The surface that the binder covered was a patch of strands and loops on a maltogenic amylase C-terminal domain-containing protein from Dyadobacter. It mixed charged glutamates and arginines with small polar groups and the nonpolar faces of proline and isoleucine. The binder was an antibody Fv, numbered here sequentially along each chain. All structures and binding outcomes were computed, and none came from experiment.

Target sequence: MESLSDTHSFADIFGIGDGCFVKLRPAEMERLNALVQARPILTHGEFYIRATSLNGVDFVIPETDTLAEHNVIAWSRILDGKEVLCAVNIGEQHHAVLYVTIDNALHEINSRMRCLYASEISPAELNIEVRNGKSIRLTIPPHALVIYE

Starting binder: VH: DVQLQESGPSLVKPSQTLSLTCSVTGDPSIIHFLSWIRKFPGNRLEYMGYVDKSGETNYNPSLKSRISITRDTSKNQYYLDLNSVTTEDTATYYCANWDLSYWGQGTLVTVSA VL: DIVLTQSPATLSVTPGNSVSLSCRASQSIFDYLHWYQQKSHESPRLLIKFANELESGIPSRFSGSGSGTDFTLSINSVETEDFGMYFCQQTLLRPLTFGGGTKLEIK

Modelled complex:
Amino acid sequence: MESLSDTHSFADIFGIGDGCFVKLRPAEMERLNALVQARPILTHGEFYIRATSLNGVDFVIPETDTLAEHNVIAWSRILDGKEVLCAVNIGEQHHAVLYVTIDNALHEINSRMRCLYASEISPAELNIEVRNGKSIRLTIPPHALVIYE
Amino acid sequence: DVQLQESGPSLVKPSQTLSLTCSVTGDPSIIHFLSWIRKFPGNRLEYMGYVDKSGETNYNPSLKSRISITRDTSKNQYYLDLNSVTTEDTATYYCANWDLSYWGQGTLVTVSA
Amino acid sequence: DIVLTQSPATLSVTPGNSVSLSCRASQSIFDYLHWYQQKSHESPRLLIKFANELESGIPSRFSGSGSGTDFTLSINSVETEDFGMYFCQQTLLRPLTFGGGTKLEIK
């Protein structure tokens, strides 16, 4: 019997995003809490909302009051010269397929980011591409949260 | 622009170690992962594994502990060692970057008594 | 391991005609499916990434479609330079795996 997902506040988990929510099963939330406790970058790193693009060319920054664009909330945290990229698909029905910007100075082109956490299945590594600076391409199932470093 | 070139022996005896070198020329900063892929007779491709700039590796479980992929950053060279080879290891061996957009020319290695 | 099954194994075509090559995954790989071409005596060349994104420098007669488990590579108006092997490859789960290939040959 599968565990049911519960709604969780972004502010309680990440310290940002008042009024934003993520849906996670209990085991997924337990793993996320453990990760957040173990990794100060996730709550104490410098916060950056990230631009997204459906086609890898036309990038948009979401409105400040929702943080979402294309049903995705994408942000990063930077601490001590390291970046984690976080994204959640808040949509109910469809996978979100999009490019998400990352810091231009902290990463090399043709390098990768490694999956630190995924609430659903996600690739262990993703390639860094040159699109509006540097970006990664994500395919995110409905309600899924991914974190890359 | 980057170029990858495999080198090493073309004939290896069973039970020996197959050792290959991938040399990177042009702009080696483009290569952060170096992968090894092999193509068997009959056109089957197998992803063997990679090593990254930090020396971290990931190997195909089918090769278990027989495989070692290493690097020498001062020479811009990457190495494949495959231990205890059999005739089933006869293949063309390629090095490539992680997303497989840059490939070497490949080198045929025959394992035969 | 994720198994990718390509069909047909061999496809004979007269230049100028269009073809479709199939790749089926043993489980959903979303859109983490990529297509490669390998001509005789050459290294594989990336054609399409993420099921439908044409790689830079690849002719527009190539296109890709599908998601989940069923994927198609289409070549509109095959040219003589297109003959060779075509492989699909998945990047969702380790180990990364390739399909068995489709040989495109002249009819």

In the starting model, the heavy chain lay mainly against target residues Glu108 to Arg114. The light chain covered Ile121 to Glu125 and the strand bearing Arg137 and Thr139. Each design was made from, and compared with, the best one so far, called the parent sequence.

## Design 1: heavy-chain Tyr50 and Trp98

With threonine in place of heavy-chain Tyr50 and phenylalanine in place of heavy-chain Trp98, the complex was predicted to form more readily. Tyr50 had hydrogen-bonded to target Glu125, and Trp98 had rested against Glu125 and Asn127. The threonine made no lasting contact, and the phenylalanine only grazed target Arg112. Heavy-chain Leu100 gained contact with target Asn110, while heavy-chain Asp52 lost its salt bridge to Arg112. Smaller side chains may have let the loops settle differently, but neither mutation could be credited alone. Both were carried forward.

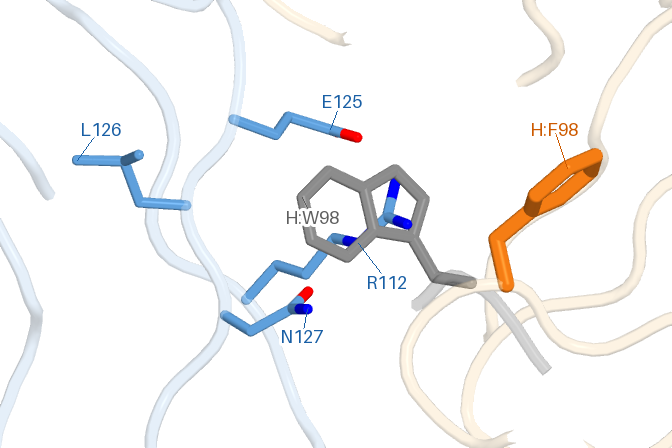
Phenylalanine (orange) in place of heavy-chain Trp98 (gray), with target Arg112, Glu125, Leu126 and Asn127 in blue. Only one of the repeated predictions is pictured each time, with dashes for its possible hydrogen bonds; the description keeps to bonds found in a majority of the models.

## Design 2: heavy-chain His32

Tyrosine in place of heavy-chain His32 was computed to be roughly affinity-neutral. The histidine had touched target Glu108, Asn110 and Ser111, with hydrogen bonds to Glu108 and the Ile109 backbone. Tyrosine kept only the packing against Glu108 and Ser111, its larger ring perhaps offsetting the lost bonds. Histidine was retained.

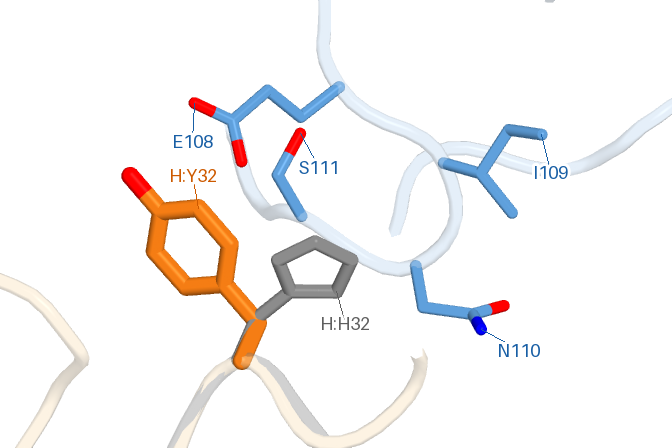
Tyrosine in place of heavy-chain His32, beside target Glu108 to Ser111.

## Design 3: light-chain Tyr32

Asparagine in place of light-chain Tyr32 gave what was expected to be a far poorer binder than the parent sequence. The tyrosine had lain against target Pro123 and Thr139 and hydrogen-bonded to the Thr139 backbone. The variant could not be placed reliably on the target, but a short amide probably lacked the reach to do both jobs.

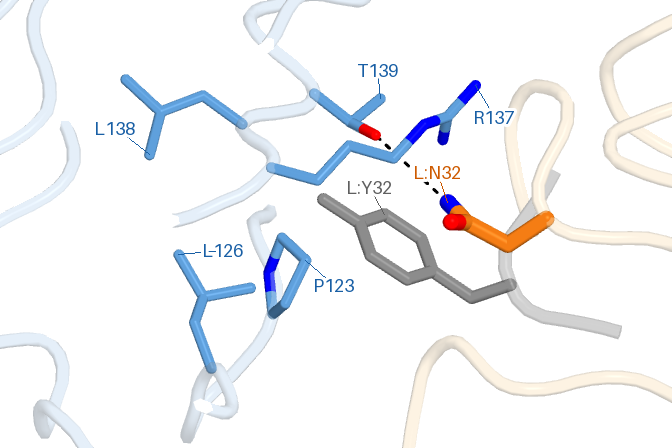
Asparagine in place of light-chain Tyr32, with target Pro123, Arg137 and Thr139.

## Design 4: light-chain Tyr32

Phenylalanine in place of light-chain Tyr32 shifted predicted binding sharply for the worse. The ring still met target Pro123 and Thr139, but the backbone hydrogen bond was gone, and light-chain Asp31 no longer packed against Thr139. Because phenylalanine lacks only tyrosine's hydroxyl, that group appeared to be an anchor for which packing could not substitute.

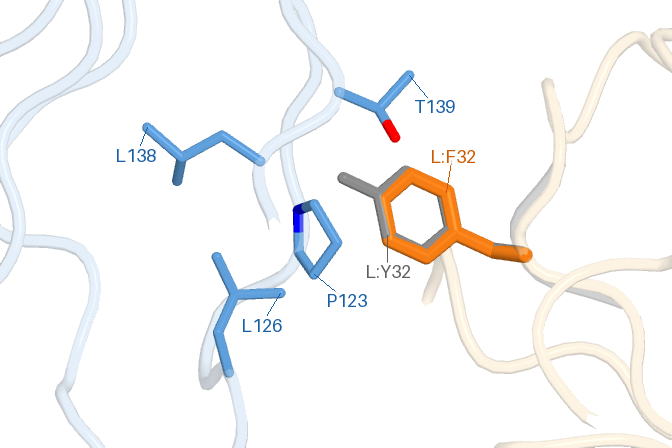
Phenylalanine in place of light-chain Tyr32, with target Pro123, Leu138 and Thr139.

## Design 5: heavy-chain Phe33

With arginine in place of heavy-chain Phe33, the modelled interface became neither appreciably stronger nor weaker. Arginine kept the contact with target Arg112 and added a salt bridge to Glu125 and a hydrogen bond to Asn127. Heavy-chain Asp52 and Glu56 gained salt bridges to Arg112, while heavy-chain Asp99 lost contact with Asn127. The cost of stripping water from these charges may have cancelled the benefit of pairing them. The mutation was not kept.

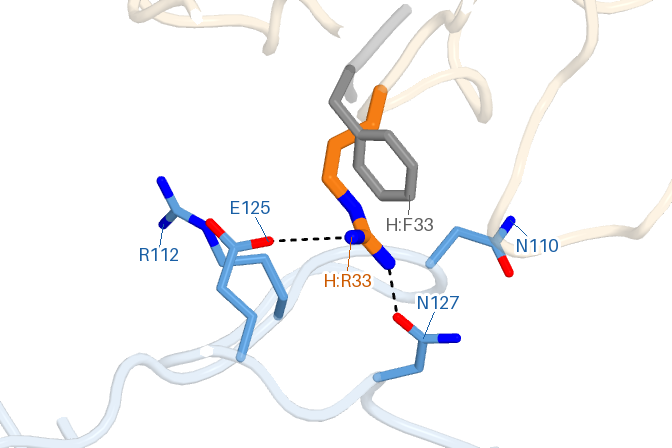
Arginine in place of heavy-chain Phe33, with target Arg112, Glu125 and Asn127.

## Design 6: light-chain Tyr32 and Leu93

With leucine in place of light-chain Tyr32 and tryptophan in place of light-chain Leu93, computed binding came out much weaker than for the parent sequence. Leu93 had touched target Ile121, and the variant gave no trustworthy structure for comparison. Losing the tyrosine's hydrogen bond to target Thr139 could have sufficed, so the tryptophan's effect remained unknown.

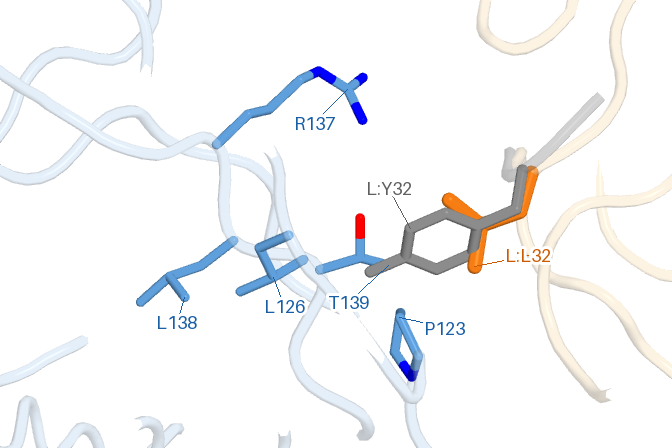
Leucine in place of light-chain Tyr32, with target Pro123, Leu126 and Thr139.

## Design 7: light-chain Asp31

With asparagine in place of light-chain Asp31, the complex was predicted to form far less readily. The aspartate had made a salt bridge to target Arg137 and both touched and hydrogen-bonded to Thr139. The variant's position was uncertain, but asparagine is nearly the same size and neutral, which suggested that the charge mattered.

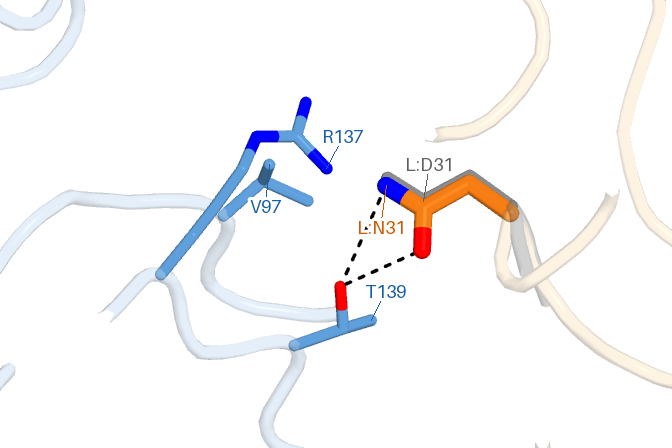
Asparagine in place of light-chain Asp31, with target Val97, Arg137 and Thr139.

## Design 8: light-chain Glu53 and Arg94

Tryptophan in place of light-chain Glu53, together with phenylalanine in place of light-chain Arg94, greatly reduced predicted affinity. Glu53 had paired with target Arg137 and hydrogen-bonded to Tyr99, whereas tryptophan simply leaned on target Asn55 and Tyr99. Arg94 had touched target Ala124 and paired with Glu125, whereas phenylalanine found no consistent partner. Aromatic bulk seemed a poor exchange for these salt bridges, although the mutations were not tested separately.

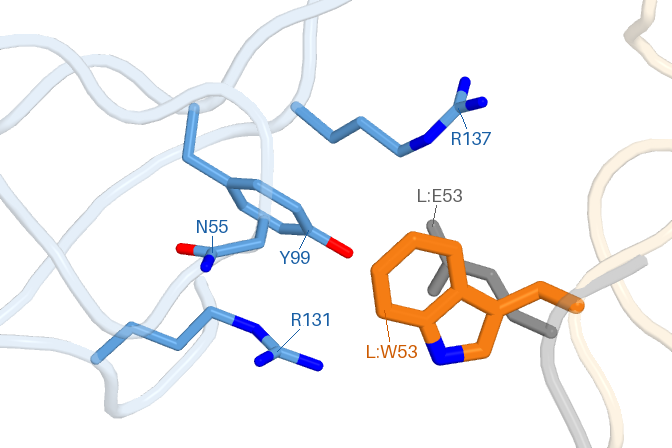
Tryptophan in place of light-chain Glu53, with target Asn55, Tyr99, Arg131 and Arg137.

## Design 9: light-chain Asp31

Serine in place of light-chain Asp31 made a much poorer predicted binder than the parent sequence. No dependable arrangement of the complex emerged. Serine can form hydrogen bonds, but it is shorter than aspartate and offered target Arg137 no countercharge, which probably explained the loss.

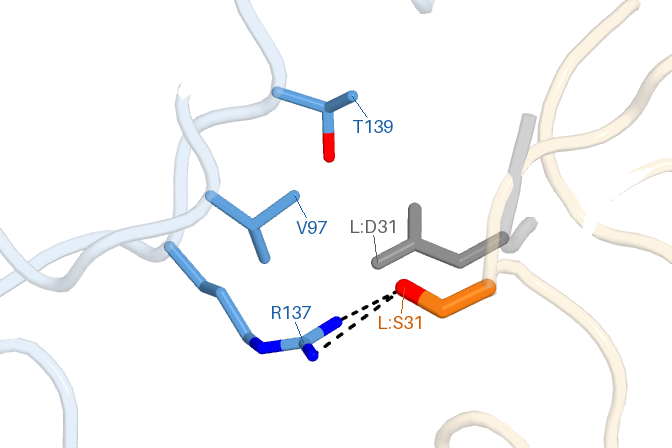
Serine in place of light-chain Asp31, with target Val97, Arg137 and Thr139.

## Design 10: light-chain Thr91

Serine in place of light-chain Thr91 shifted modelled binding unfavorably. Both residues only brushed target Pro123. Farther off, heavy-chain Phe98 gained contact with target Glu125, and heavy-chain Leu100 lost contact with target Asn110. The local contacts did not explain the result, though threonine's methyl group may have supported the binder's own loops.

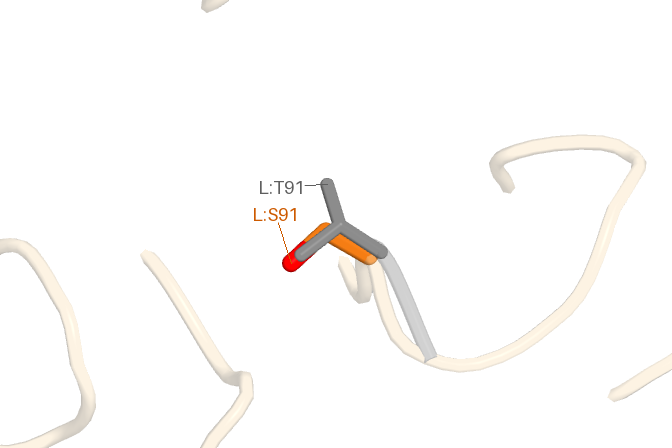
Serine in place of light-chain Thr91, with no target residue near enough to be drawn.

## Design 11: heavy-chain Phe98 and light-chain Phe50

With tyrosine in place of heavy-chain Phe98 and isoleucine in place of light-chain Phe50, the predicted interface became far weaker. Phe98 had only skimmed target Arg112, while Phe50 had lain against target Arg137. The new contacts could not be established. Removing a flat ring from beside an arginine was one plausible cause, but the added hydroxyl could not be excluded.

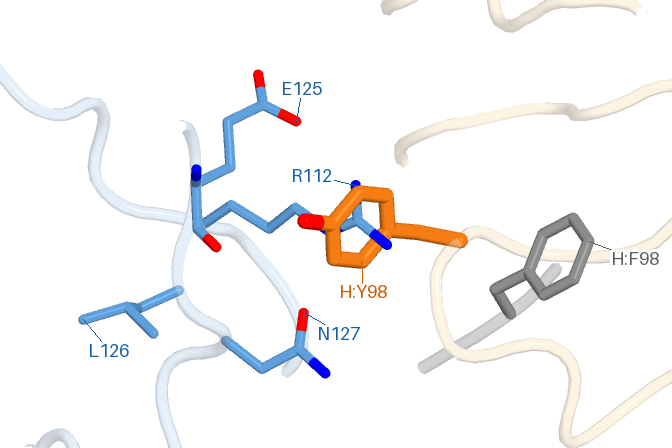
Tyrosine in place of heavy-chain Phe98, overlaid on the parent's pose, with target Arg112, Glu125 and Asn127.

## Design 12: heavy-chain Asp52

With asparagine in place of heavy-chain Asp52, computed binding came out far weaker than for the parent sequence. The aspartate had no persistent target contact in the parent, and the variant could not be positioned with confidence, so contacts gave no direct explanation. In the starting model, however, Asp52 had paired with target Arg112 and Arg114, and its charge may still have attracted them.

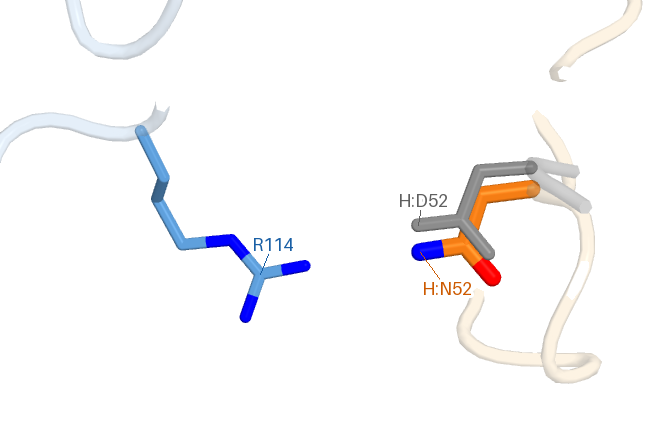
Asparagine in place of heavy-chain Asp52, overlaid on the parent's pose, with target Arg114.

## Design 13: heavy-chain Lys53

With tyrosine in place of heavy-chain Lys53, the complex was expected to form much less readily. Lysine's salt bridge to target Glu108 disappeared, and tyrosine made no stable contact. Heavy-chain His32 also lost its hydrogen bond to Glu108. Heavy-chain Asp99 and Leu100 came away from target Asn127 and Asn110, respectively, although heavy-chain Phe98 reached Asn127. The salt bridge may therefore have steadied several loops against the target.

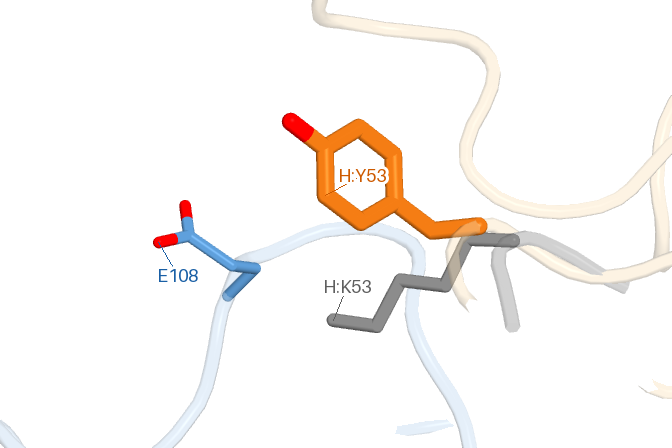
Tyrosine in place of heavy-chain Lys53, with target Glu108.

## Design 14: light-chain Tyr32 and Arg94

Threonine in place of light-chain Tyr32, combined with lysine in place of light-chain Arg94, was computed to be strongly affinity-reducing. The modelled complex was too uncertain to read. Lysine preserved the charge that had paired with target Glu125, whereas threonine gave up the ring and reach used at Pro123 and Thr139. Loss of the tyrosine was thus the likelier cause, though it was not isolated.

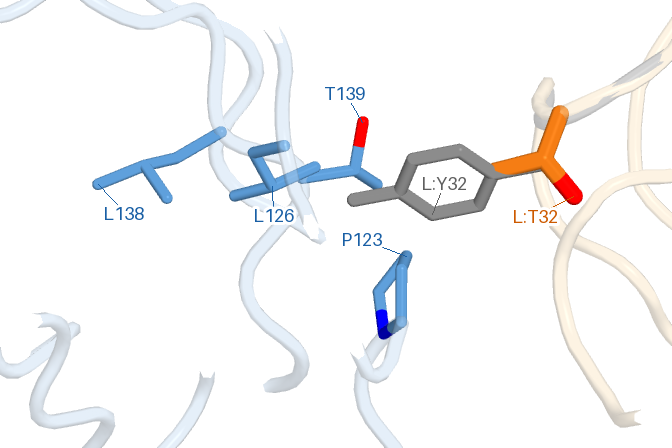
Threonine in place of light-chain Tyr32, overlaid on the parent's pose, with target Pro123 and Thr139.

## Design 15: heavy-chain Phe33

Isoleucine in place of heavy-chain Phe33 gave a better predicted binder than the parent sequence. Like phenylalanine, it rested against target Arg112. Heavy-chain Asp52 now packed against that arginine and regained its salt bridge, and heavy-chain Phe98 met target Asn127, while heavy-chain Leu100 left target Asn110. Arginine at this position had also restored the bridge, without net benefit, so isoleucine may have allowed the pairing without adding a charge to bury. The mutation was carried forward.

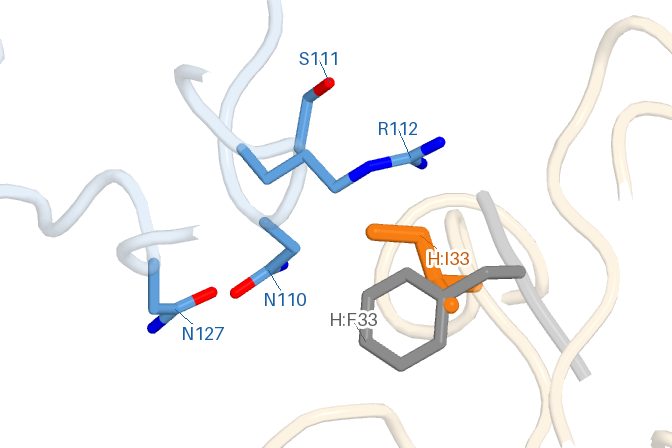
Isoleucine in place of heavy-chain Phe33, with target Asn110, Ser111, Arg112 and Asn127.

## Design 16: light-chain Asp31

Leucine in place of light-chain Asp31 caused a large unfavorable shift in predicted binding. No reliable binding geometry was found. A hydrocarbon side chain could reproduce neither the salt bridge to target Arg137 nor the hydrogen bond to Thr139, again implying a need for the carboxylate.

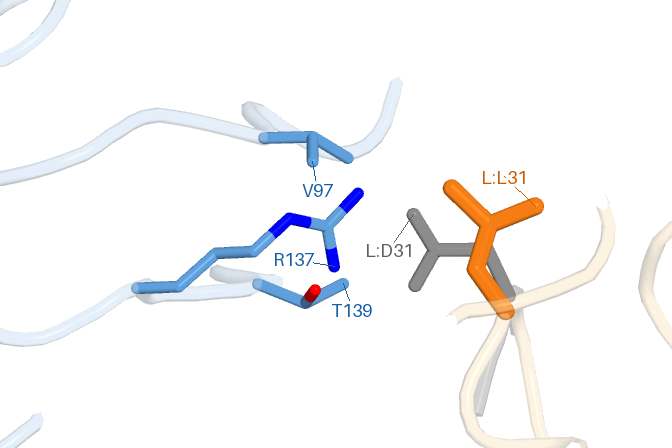
Leucine in place of light-chain Asp31, with target Val97, Arg137 and Thr139.

## Design 17: light-chain Phe30

With tyrosine in place of light-chain Phe30, the modelled interface became stronger. The ring kept its contacts with target His95, Thr139 and Pro141, and the side chain now also touched Ile121 and hydrogen-bonded to its backbone. The hydroxyl apparently added an attachment without disturbing the existing fit, and the mutation was kept.

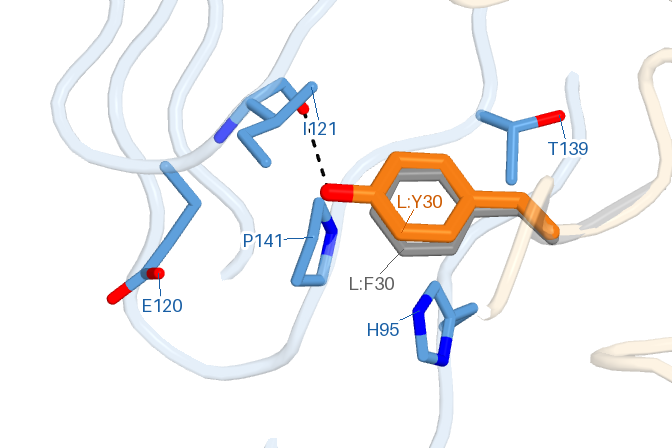
Tyrosine in place of light-chain Phe30, with target His95, Ile121, Thr139 and Pro141.

## The resulting binder

Design 17 was the best overall, with a confidently modelled interface and far better predicted binding than the starting binder. It carried the mutations to heavy-chain Ile33, Thr50 and Phe98 and to light-chain Tyr30.

Final binder: VH: DVQLQESGPSLVKPSQTLSLTCSVTGDPSIIHILSWIRKFPGNRLEYMGTVDKSGETNYNPSLKSRISITRDTSKNQYYLDLNSVTTEDTATYYCANFDLSYWGQGTLVTVSA VL: DIVLTQSPATLSVTPGNSVSLSCRASQSIYDYLHWYQQKSHESPRLLIKFANELESGIPSRFSGSGSGTDFTLSINSVETEDFGMYFCQQTLLRPLTFGGGTKLEIK

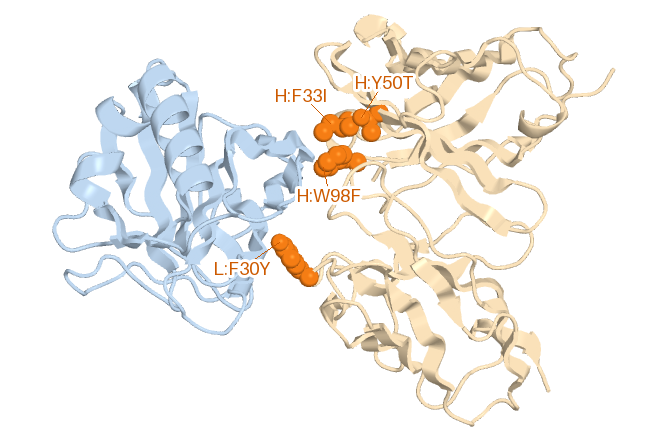
The final complex, with the target in pale blue, the binder in pale orange and the side chains that differ from the start as orange spheres.

The predictions favored a light-chain loop with tyrosines at positions 30 and 32, each combining ring packing with a hydrogen bond to the target backbone, and Asp31 between them facing target Arg137. They also favored complementary charges on the heavy chain, with Lys53 opposite target Glu108 and Asp52 near target Arg112 and Arg114. Evidence for keeping light-chain Phe50, Glu53 and Arg94 came only from paired mutations.

Near target Arg112 and Glu125, the models preferred less bulk: isoleucine at heavy-chain position 33, and heavy-chain Thr50 and Phe98 taken together. Heavy-chain position 32 accepted either histidine or tyrosine. The predictions argued against neutralizing the paired charges, trading them for aromatic rings, trimming light-chain Thr91 to serine, or removing even the hydroxyl of light-chain Tyr32.